Fitting a nanobody to a DUF3574 domain-containing protein

How can one binder cover aromatic and aliphatic side chains while also satisfying the charged and polar groups among them? That is the problem posed by this site on a DUF3574 domain-containing protein from Acidobacteriota, where strands carrying tryptophan and tyrosine lie beside loops carrying aspartate, asparagine and leucine. All structures and effects here come from computation, not experiment.

Target sequence: MTSSITIELLVPLCDNEGTPFPDSAFASFEDLLVDLAGGFTRRGVVDGAWKAPDGAVYRDRSRLYAVQVPEPDASTVAATIDGEIRGRFRQLAAYLSLSRTLALAS

Starting nanobody (VHH): QVQLVESGGGLVQPGGSLRLSCAASRSLSNIVYVGWYRQAPGKERESVASHVVYGSPRYADSVKGRFTISRDNAKNTVYLQMNSLKPEDTAVYYCTTWDRFSREESWGQGTQVTVSS

Here is the predicted structure of the unmutated complex.
Amino acid sequence: MTSSITIELLVPLCDNEGTPFPDSAFASFEDLLVDLAGGFTRRGVVDGAWKAPDGAVYRDRSRLYAVQVPEPDASTVAATIDGEIRGRFRQLAAYLSLSRTLALAS
Amino acid sequence: QVQLVESGGGLVQPGGSLRLSCAASRSLSNIVYVGWYRQAPGKERESVASHVVYGSPRYADSVKGRFTISRDNAKNTVYLQMNSLKPEDTAVYYCTTWDRFSREESWGQGTQVTVSS
């Protein structure tokens, strides 16, 4: 049995002023994911909503990606992805969800 | 963590105006929510105004039409323009930010606004 970690992550389509990031920004980030994790799955655009402490609702659209890495690498890869999303897409924090994936031997 | 510093408070007569400023230690263009709260002596802290990115500003009923929240990303500053001030607006005013992923709230130390004759 081979153990790996799936990292799901959100990348916003627009900056916080509503300006779309150029296609080259996503292409560059996707090249990073290939270099870092060996590949990615682009799962499409998703909508989100989040309630602020005063009840205001923040709504956004994001591109959802998944990558898989060997379990020993997951912490380092996730930390790198977190920093790259925050920097490239001008976010204070990034959404990452890590889950264990067991692959059946062939 | 965002550090926030409010300024612009002071003593003003009823009917007067003040503009509060809130300087942020992180780029405002990375921040999805800004807000102003106030706390009068003996009262609970209450939301006065807020703005989420892509949304319209929100205001407490008691300040609608008199207060305006805004931000200037180039100066990294959030503002609260307060017009037609009333004695009931006397409070310590706090600037706050929040992020939807970290769920962390950041708060300034507050600035005193006093409205009296």

Residues are numbered sequentially along each chain, not by an antibody scheme. Every substitution is in the binder, and each mutant is made from, and compared with, the best design so far.

What does V52S/F101Y, in CDR2 and CDR3, do to the starting design?

Prediction: Binding is stronger, and both substitutions are carried forward. Binder Ser52 lies against target Tyr58, as valine did. Binder Tyr101 keeps the phenylalanine's contacts with target Ala93, Ala94 and Tyr95 but leaves Leu10 and Trp50. Meanwhile, binder Val32 shifts from target Tyr58 to Trp50. A smaller residue at 52 may let the loops settle differently, but this mutant cannot apportion the credit.

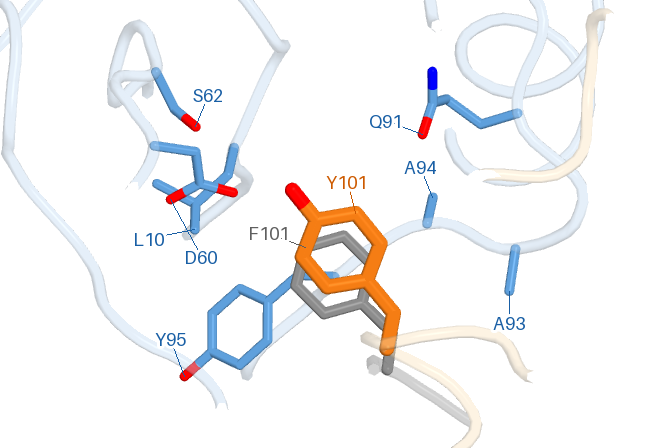
F101Y near target Leu10, Ala93, Ala94 and Tyr95, with the old side chain gray, the new one orange and target residues blue. Only one of the repeated predictions is pictured each time, with dashes for its possible hydrogen bonds; only those that persist from model to model count as bonds in the text.

How does I31L in CDR1 fare?

Prediction: Binding weakens. Binder Ile31 rests against target Leu92, whereas leucine only grazes Leu92 and Asn16. The two isomers are similarly hydrophobic, so the position of the branch probably matters.

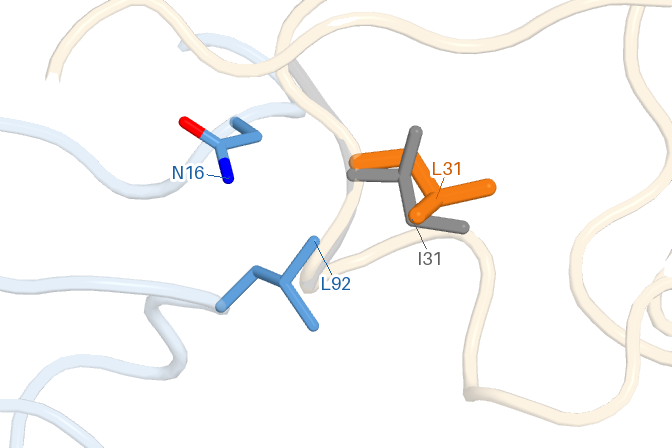
I31L beside target Asn16 and Leu92.

What follows from S52E in CDR2?

Prediction: Binding is far weaker, and the mutant has no reliable modelled pose. Binder Ser52 sits against target Tyr58. Glutamate would bring extra length and a charge to an aromatic surface, which plausibly accommodates neither.

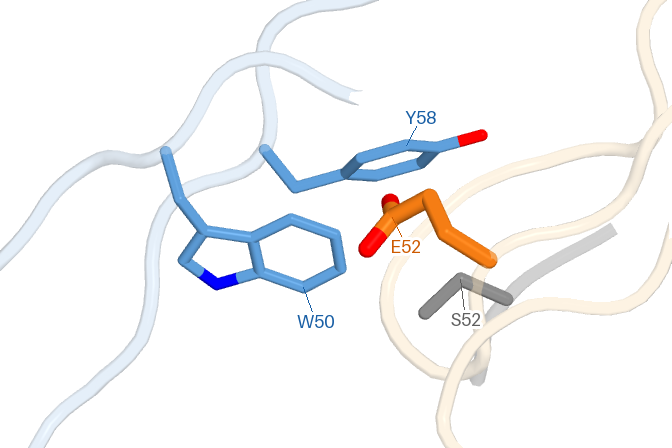
S52E, laid onto the earlier design's pose, near target Trp50 and Tyr58.

What about S29D/S50R, in CDR1 and CDR2?

Prediction: Binding is much weaker, with no trustworthy placement of the binder. Before the change, binder Ser29 hydrogen-bonds to target Arg90 and, through its backbone, to Asn16, while binder Ser50 hydrogen-bonds to target Asp54. The new charges look complementary to Arg90 and Asp54, but a salt bridge also needs room and suitable geometry. Either substitution could be responsible.

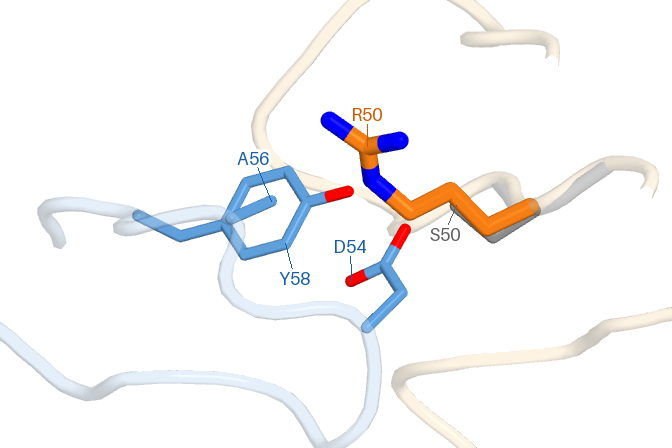
S50R, laid onto the earlier design's pose, near target Asp54, Ala56 and Tyr58.

How does R58Y in CDR2 affect binding?

Prediction: It becomes far weaker, and the pose is again uncertain. Binder Arg58 lies against target Ala56, close to the acidic Asp54. A rigid, neutral ring may be a poor replacement for a flexible, positive side chain here.

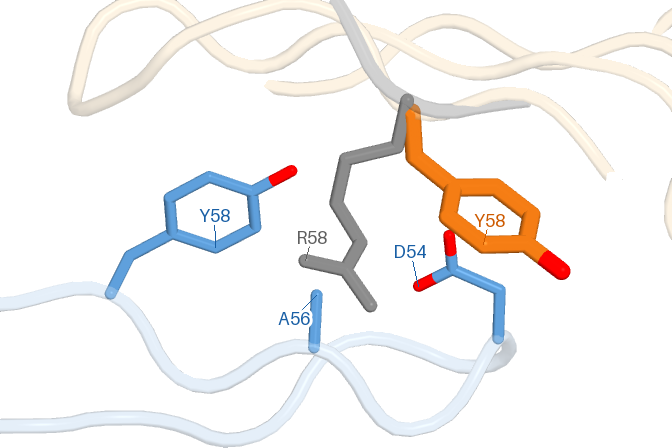
R58Y, laid onto the earlier design's pose, near target Asp54, Ala56 and Tyr58.

What happens with W98F in CDR3?

Prediction: Binding strengthens, making this the best design so far. Binder Phe98 touches the same target residues as tryptophan did: Trp50, Ala52 and Pro53. Binder Tyr33 and Ser52 now reach target Trp50, and binder Tyr101 reaches target Gln91. The smaller ring may let its neighbours close in, apparently outweighing losses that include a backbone hydrogen bond between binder Asn30 and target Leu92.

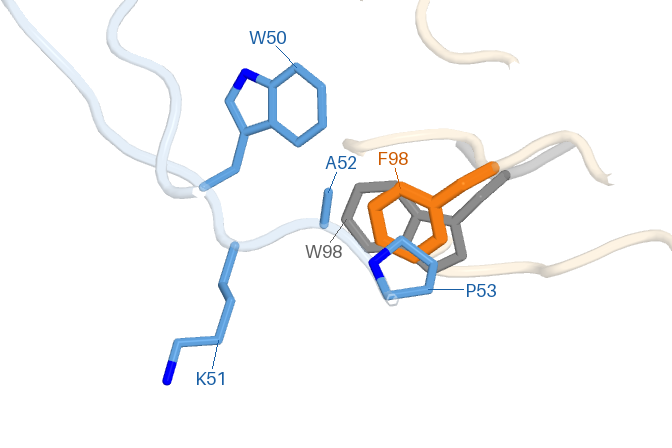
W98F beside target Trp50, Lys51, Ala52 and Pro53.

What is the effect of N30E/R100F, in CDR1 and CDR3?

Prediction: Binding is much weaker, and no dependable pose emerges. Binder Asn30 had lain against target Arg90 and Leu92. Binder Arg100 had combined packing on target Trp50 with a salt bridge to Asp60 and a hydrogen bond to Gln91. Phenylalanine can supply neither polar interaction, a likely cost, though the glutamate may also contribute.

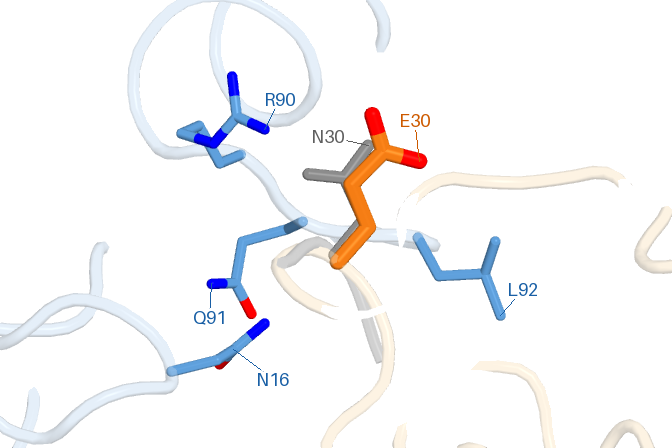
N30E near target Asn16, Arg90, Gln91 and Leu92.

How does N30Y in CDR1 compare?

Prediction: Binding is stronger, and Tyr30 is kept. Like asparagine, it makes a backbone hydrogen bond to target Asn16 and contacts Arg90 and Leu92, but it also covers Gln91. A broad ring probably suits the exposed carbon atoms of this loop. Elsewhere, binder Asn73 gains packing against target Glu17, and binder Asp99 against target Leu92.

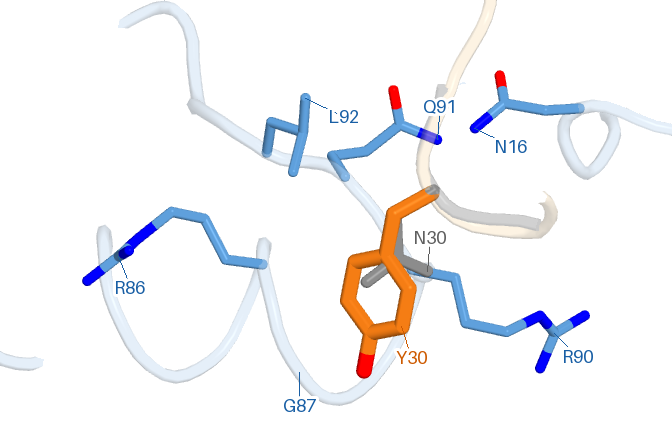
N30Y near target Asn16, Arg90, Gln91 and Leu92.

What does Y30G do at the same position?

Prediction: Binding weakens sharply. Binder Gly30 retains the backbone bond to target Asn16 but loses the packing on Arg90, Gln91 and Leu92. Binder Arg100 also loses its hydrogen bond to target Gln91. This supports the inference that side-chain coverage matters at position 30, although glycine may also loosen the loop.

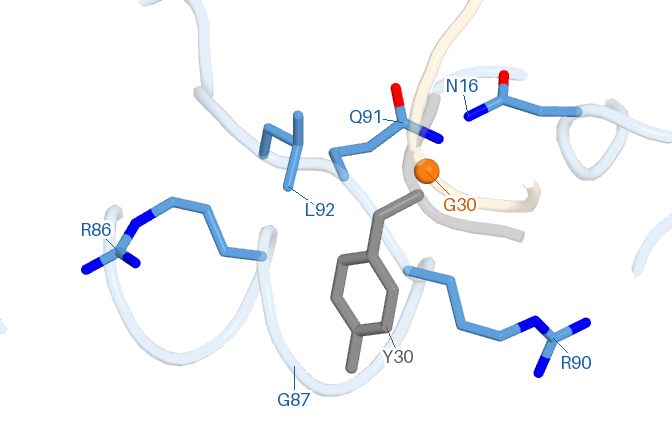
Y30G near target Asn16, Arg90, Gln91 and Leu92.

What comes of R100Y/Y101F in CDR3?

Prediction: Binding is far weaker. Binder Tyr100 still meets target Trp50, but the salt bridge to Asp60 and the hydrogen bond to Gln91 are gone. Binder Phe101 holds only target Tyr95, giving up Gln91, Ala93 and Ala94. Aromatic packing alone seems insufficient here, though the two substitutions cannot be judged separately.

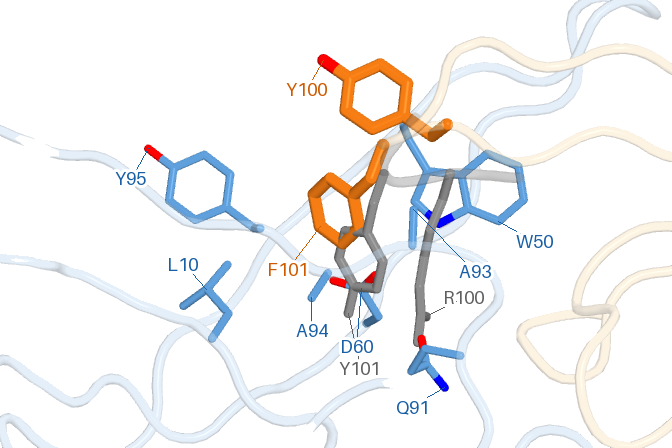
R100Y/Y101F near target Trp50, Asp60, Gln91, Ala93, Ala94 and Tyr95.

How does S52G/F98S, in CDR2 and CDR3, turn out?

Prediction: Binding drops steeply. Binder Gly52 trades packing on target Trp50 and Tyr58 for a backbone hydrogen bond to Tyr58. Binder Ser98 keeps target Pro53 but no longer reaches Trp50 or Ala52. Binder Arg58 also loses the salt bridge to target Asp54 that it makes in the best design so far. Together, the substitutions probably leave too much of the target's aromatic surface uncovered.

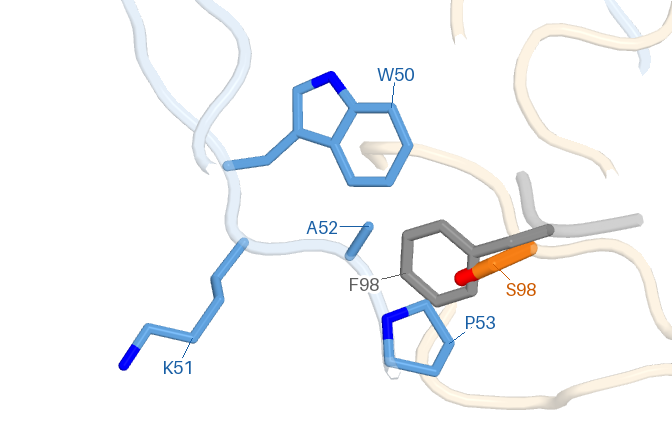
F98S beside target Trp50, Lys51, Ala52 and Pro53.

What if S52V restores the original CDR2 residue?

Prediction: Binding is much weaker. Binder Val52 contacts target Trp50 and Tyr58 just as serine does, and the losses appear nearby. Binder Tyr33 gives up its hydrogen bond to target Asp54, and binder Tyr33 and Tyr54 both leave target Tyr58. The branched side chain may crowd its neighbours. This single substitution shows that the predictions prefer serine to valine in the present background.

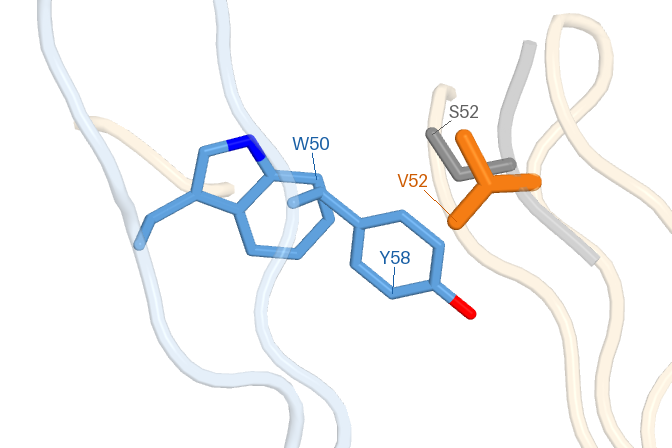
S52V beside target Trp50 and Tyr58.

What results from R58S/D99N, in CDR2 and CDR3?

Prediction: Binding falls substantially. Binder Ser58 has no consistent contact with the target, where arginine paired with Asp54 and lay against Ala56. Binder Asn99 only brushes target Leu92 and Ala93, where aspartate rested on Leu92. Binder Arg100 and Tyr101 also lose their interactions with target Gln91. The missing salt bridge is a plausible cause, consistent with R58Y, but D99N may share responsibility.

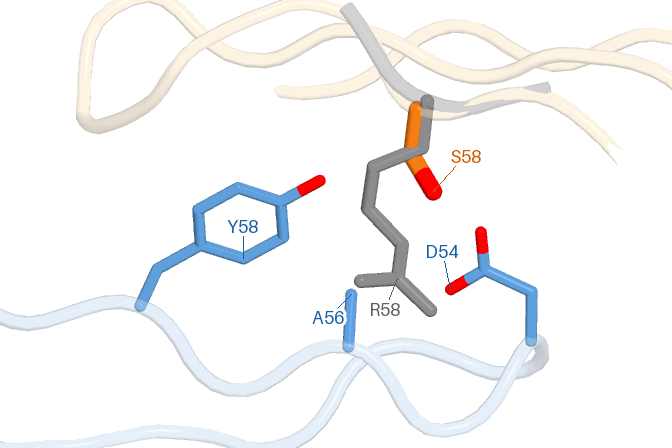
R58S near target Asp54, Ala56 and Tyr58.

Where does G55S/Y101I, in CDR2 and CDR3, lead?

Prediction: Binding is far weaker. Binder Ser55 sits against target Tyr58, which glycine scarcely reached. Binder Ile101 keeps target Ala93, Ala94 and Tyr95 but loses Gln91. These modest contact changes do not explain so large an effect. Either the missing ring or the loss of glycine's backbone freedom could matter.

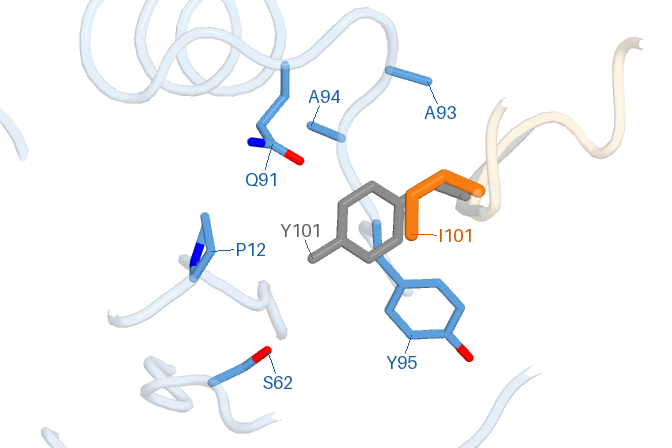
Y101I near target Gln91, Ala93, Ala94 and Tyr95.

How does Y101E in CDR3 perform?

Prediction: Binding is weaker. Binder Glu101 maintains contact with target Ala93 and Tyr95 but loses Gln91 and Ala94. A narrow, charged side chain probably covers this uncharged patch less well than tyrosine does.

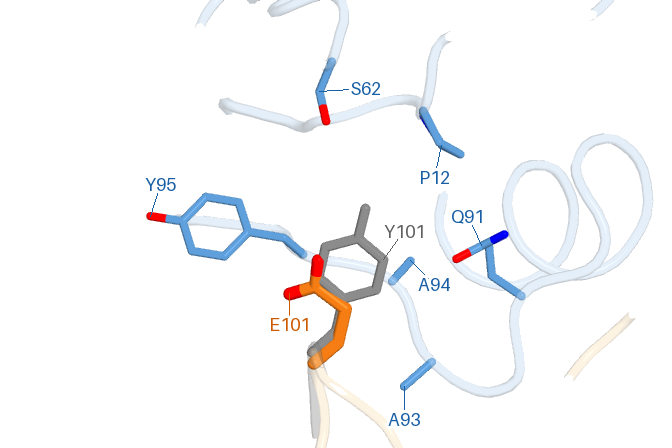
Y101E near target Gln91, Ala93, Ala94 and Tyr95.

What does I31S in CDR1 do?

Prediction: Binding weakens greatly. In the best design so far, binder Ile31 only skims target Asn16 and Leu92, and serine does the same, so direct contacts do not explain the result. Farther away, binder Phe98 leaves target Ala52 and binder Tyr101 leaves target Gln91. Taken with I31L, this suggests that isoleucine's shape helps support the binding loops.

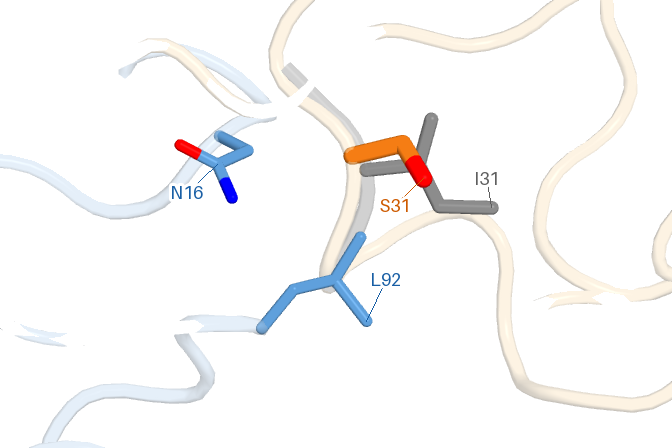
I31S beside target Asn16 and Leu92.

The best design overall carries N30Y/V52S/W98F/F101Y. Its predicted binding is far stronger than that of the starting nanobody, and its interface is modelled with confidence.

Final sequence: QVQLVESGGGLVQPGGSLRLSCAASRSLSYIVYVGWYRQAPGKERESVASHSVYGSPRYADSVKGRFTISRDNAKNTVYLQMNSLKPEDTAVYYCTTFDRYSREESWGQGTQVTVSS

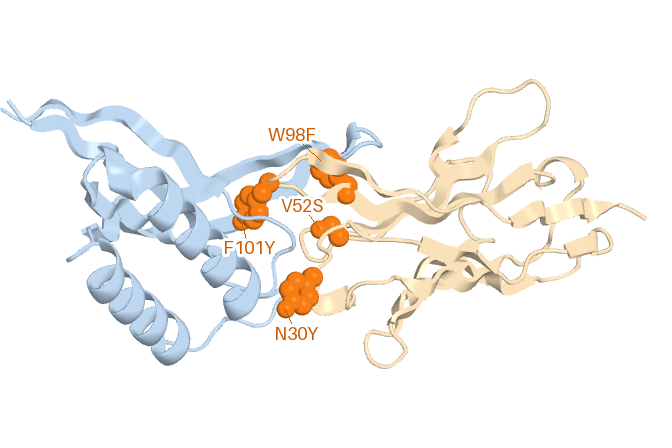
The whole final complex, with the target pale blue, the binder pale orange and the side chains that differ from the start shown as orange spheres.

What does this target want from a binder? The predictions favor aromatic side chains sized to their patches. Binder Tyr30 covers target Arg90, Gln91 and Leu92. Binder Phe98, preferred to tryptophan, meets target Trp50, Ala52 and Pro53, while binder Tyr101 spans target Gln91 and Ala93 through Tyr95. They also favor a small serine at binder position 52, against target Trp50 and Tyr58, and isoleucine at binder position 31, despite its light contact.

Polar interactions complete the modelled interface. Binder Arg58 pairs with target Asp54, which also accepts hydrogen bonds from binder Tyr33 and Ser50. Binder Arg100 links target Asp60 and Gln91. The predictions favor keeping both arginines, although Arg100 is only ever replaced alongside another residue. They disfavor valine or glutamate at binder position 52, glycine at 30, leucine or serine at 31, tyrosine at 58 and glutamate at 101, and they give no support to adding a charge merely because an opposite one lies nearby.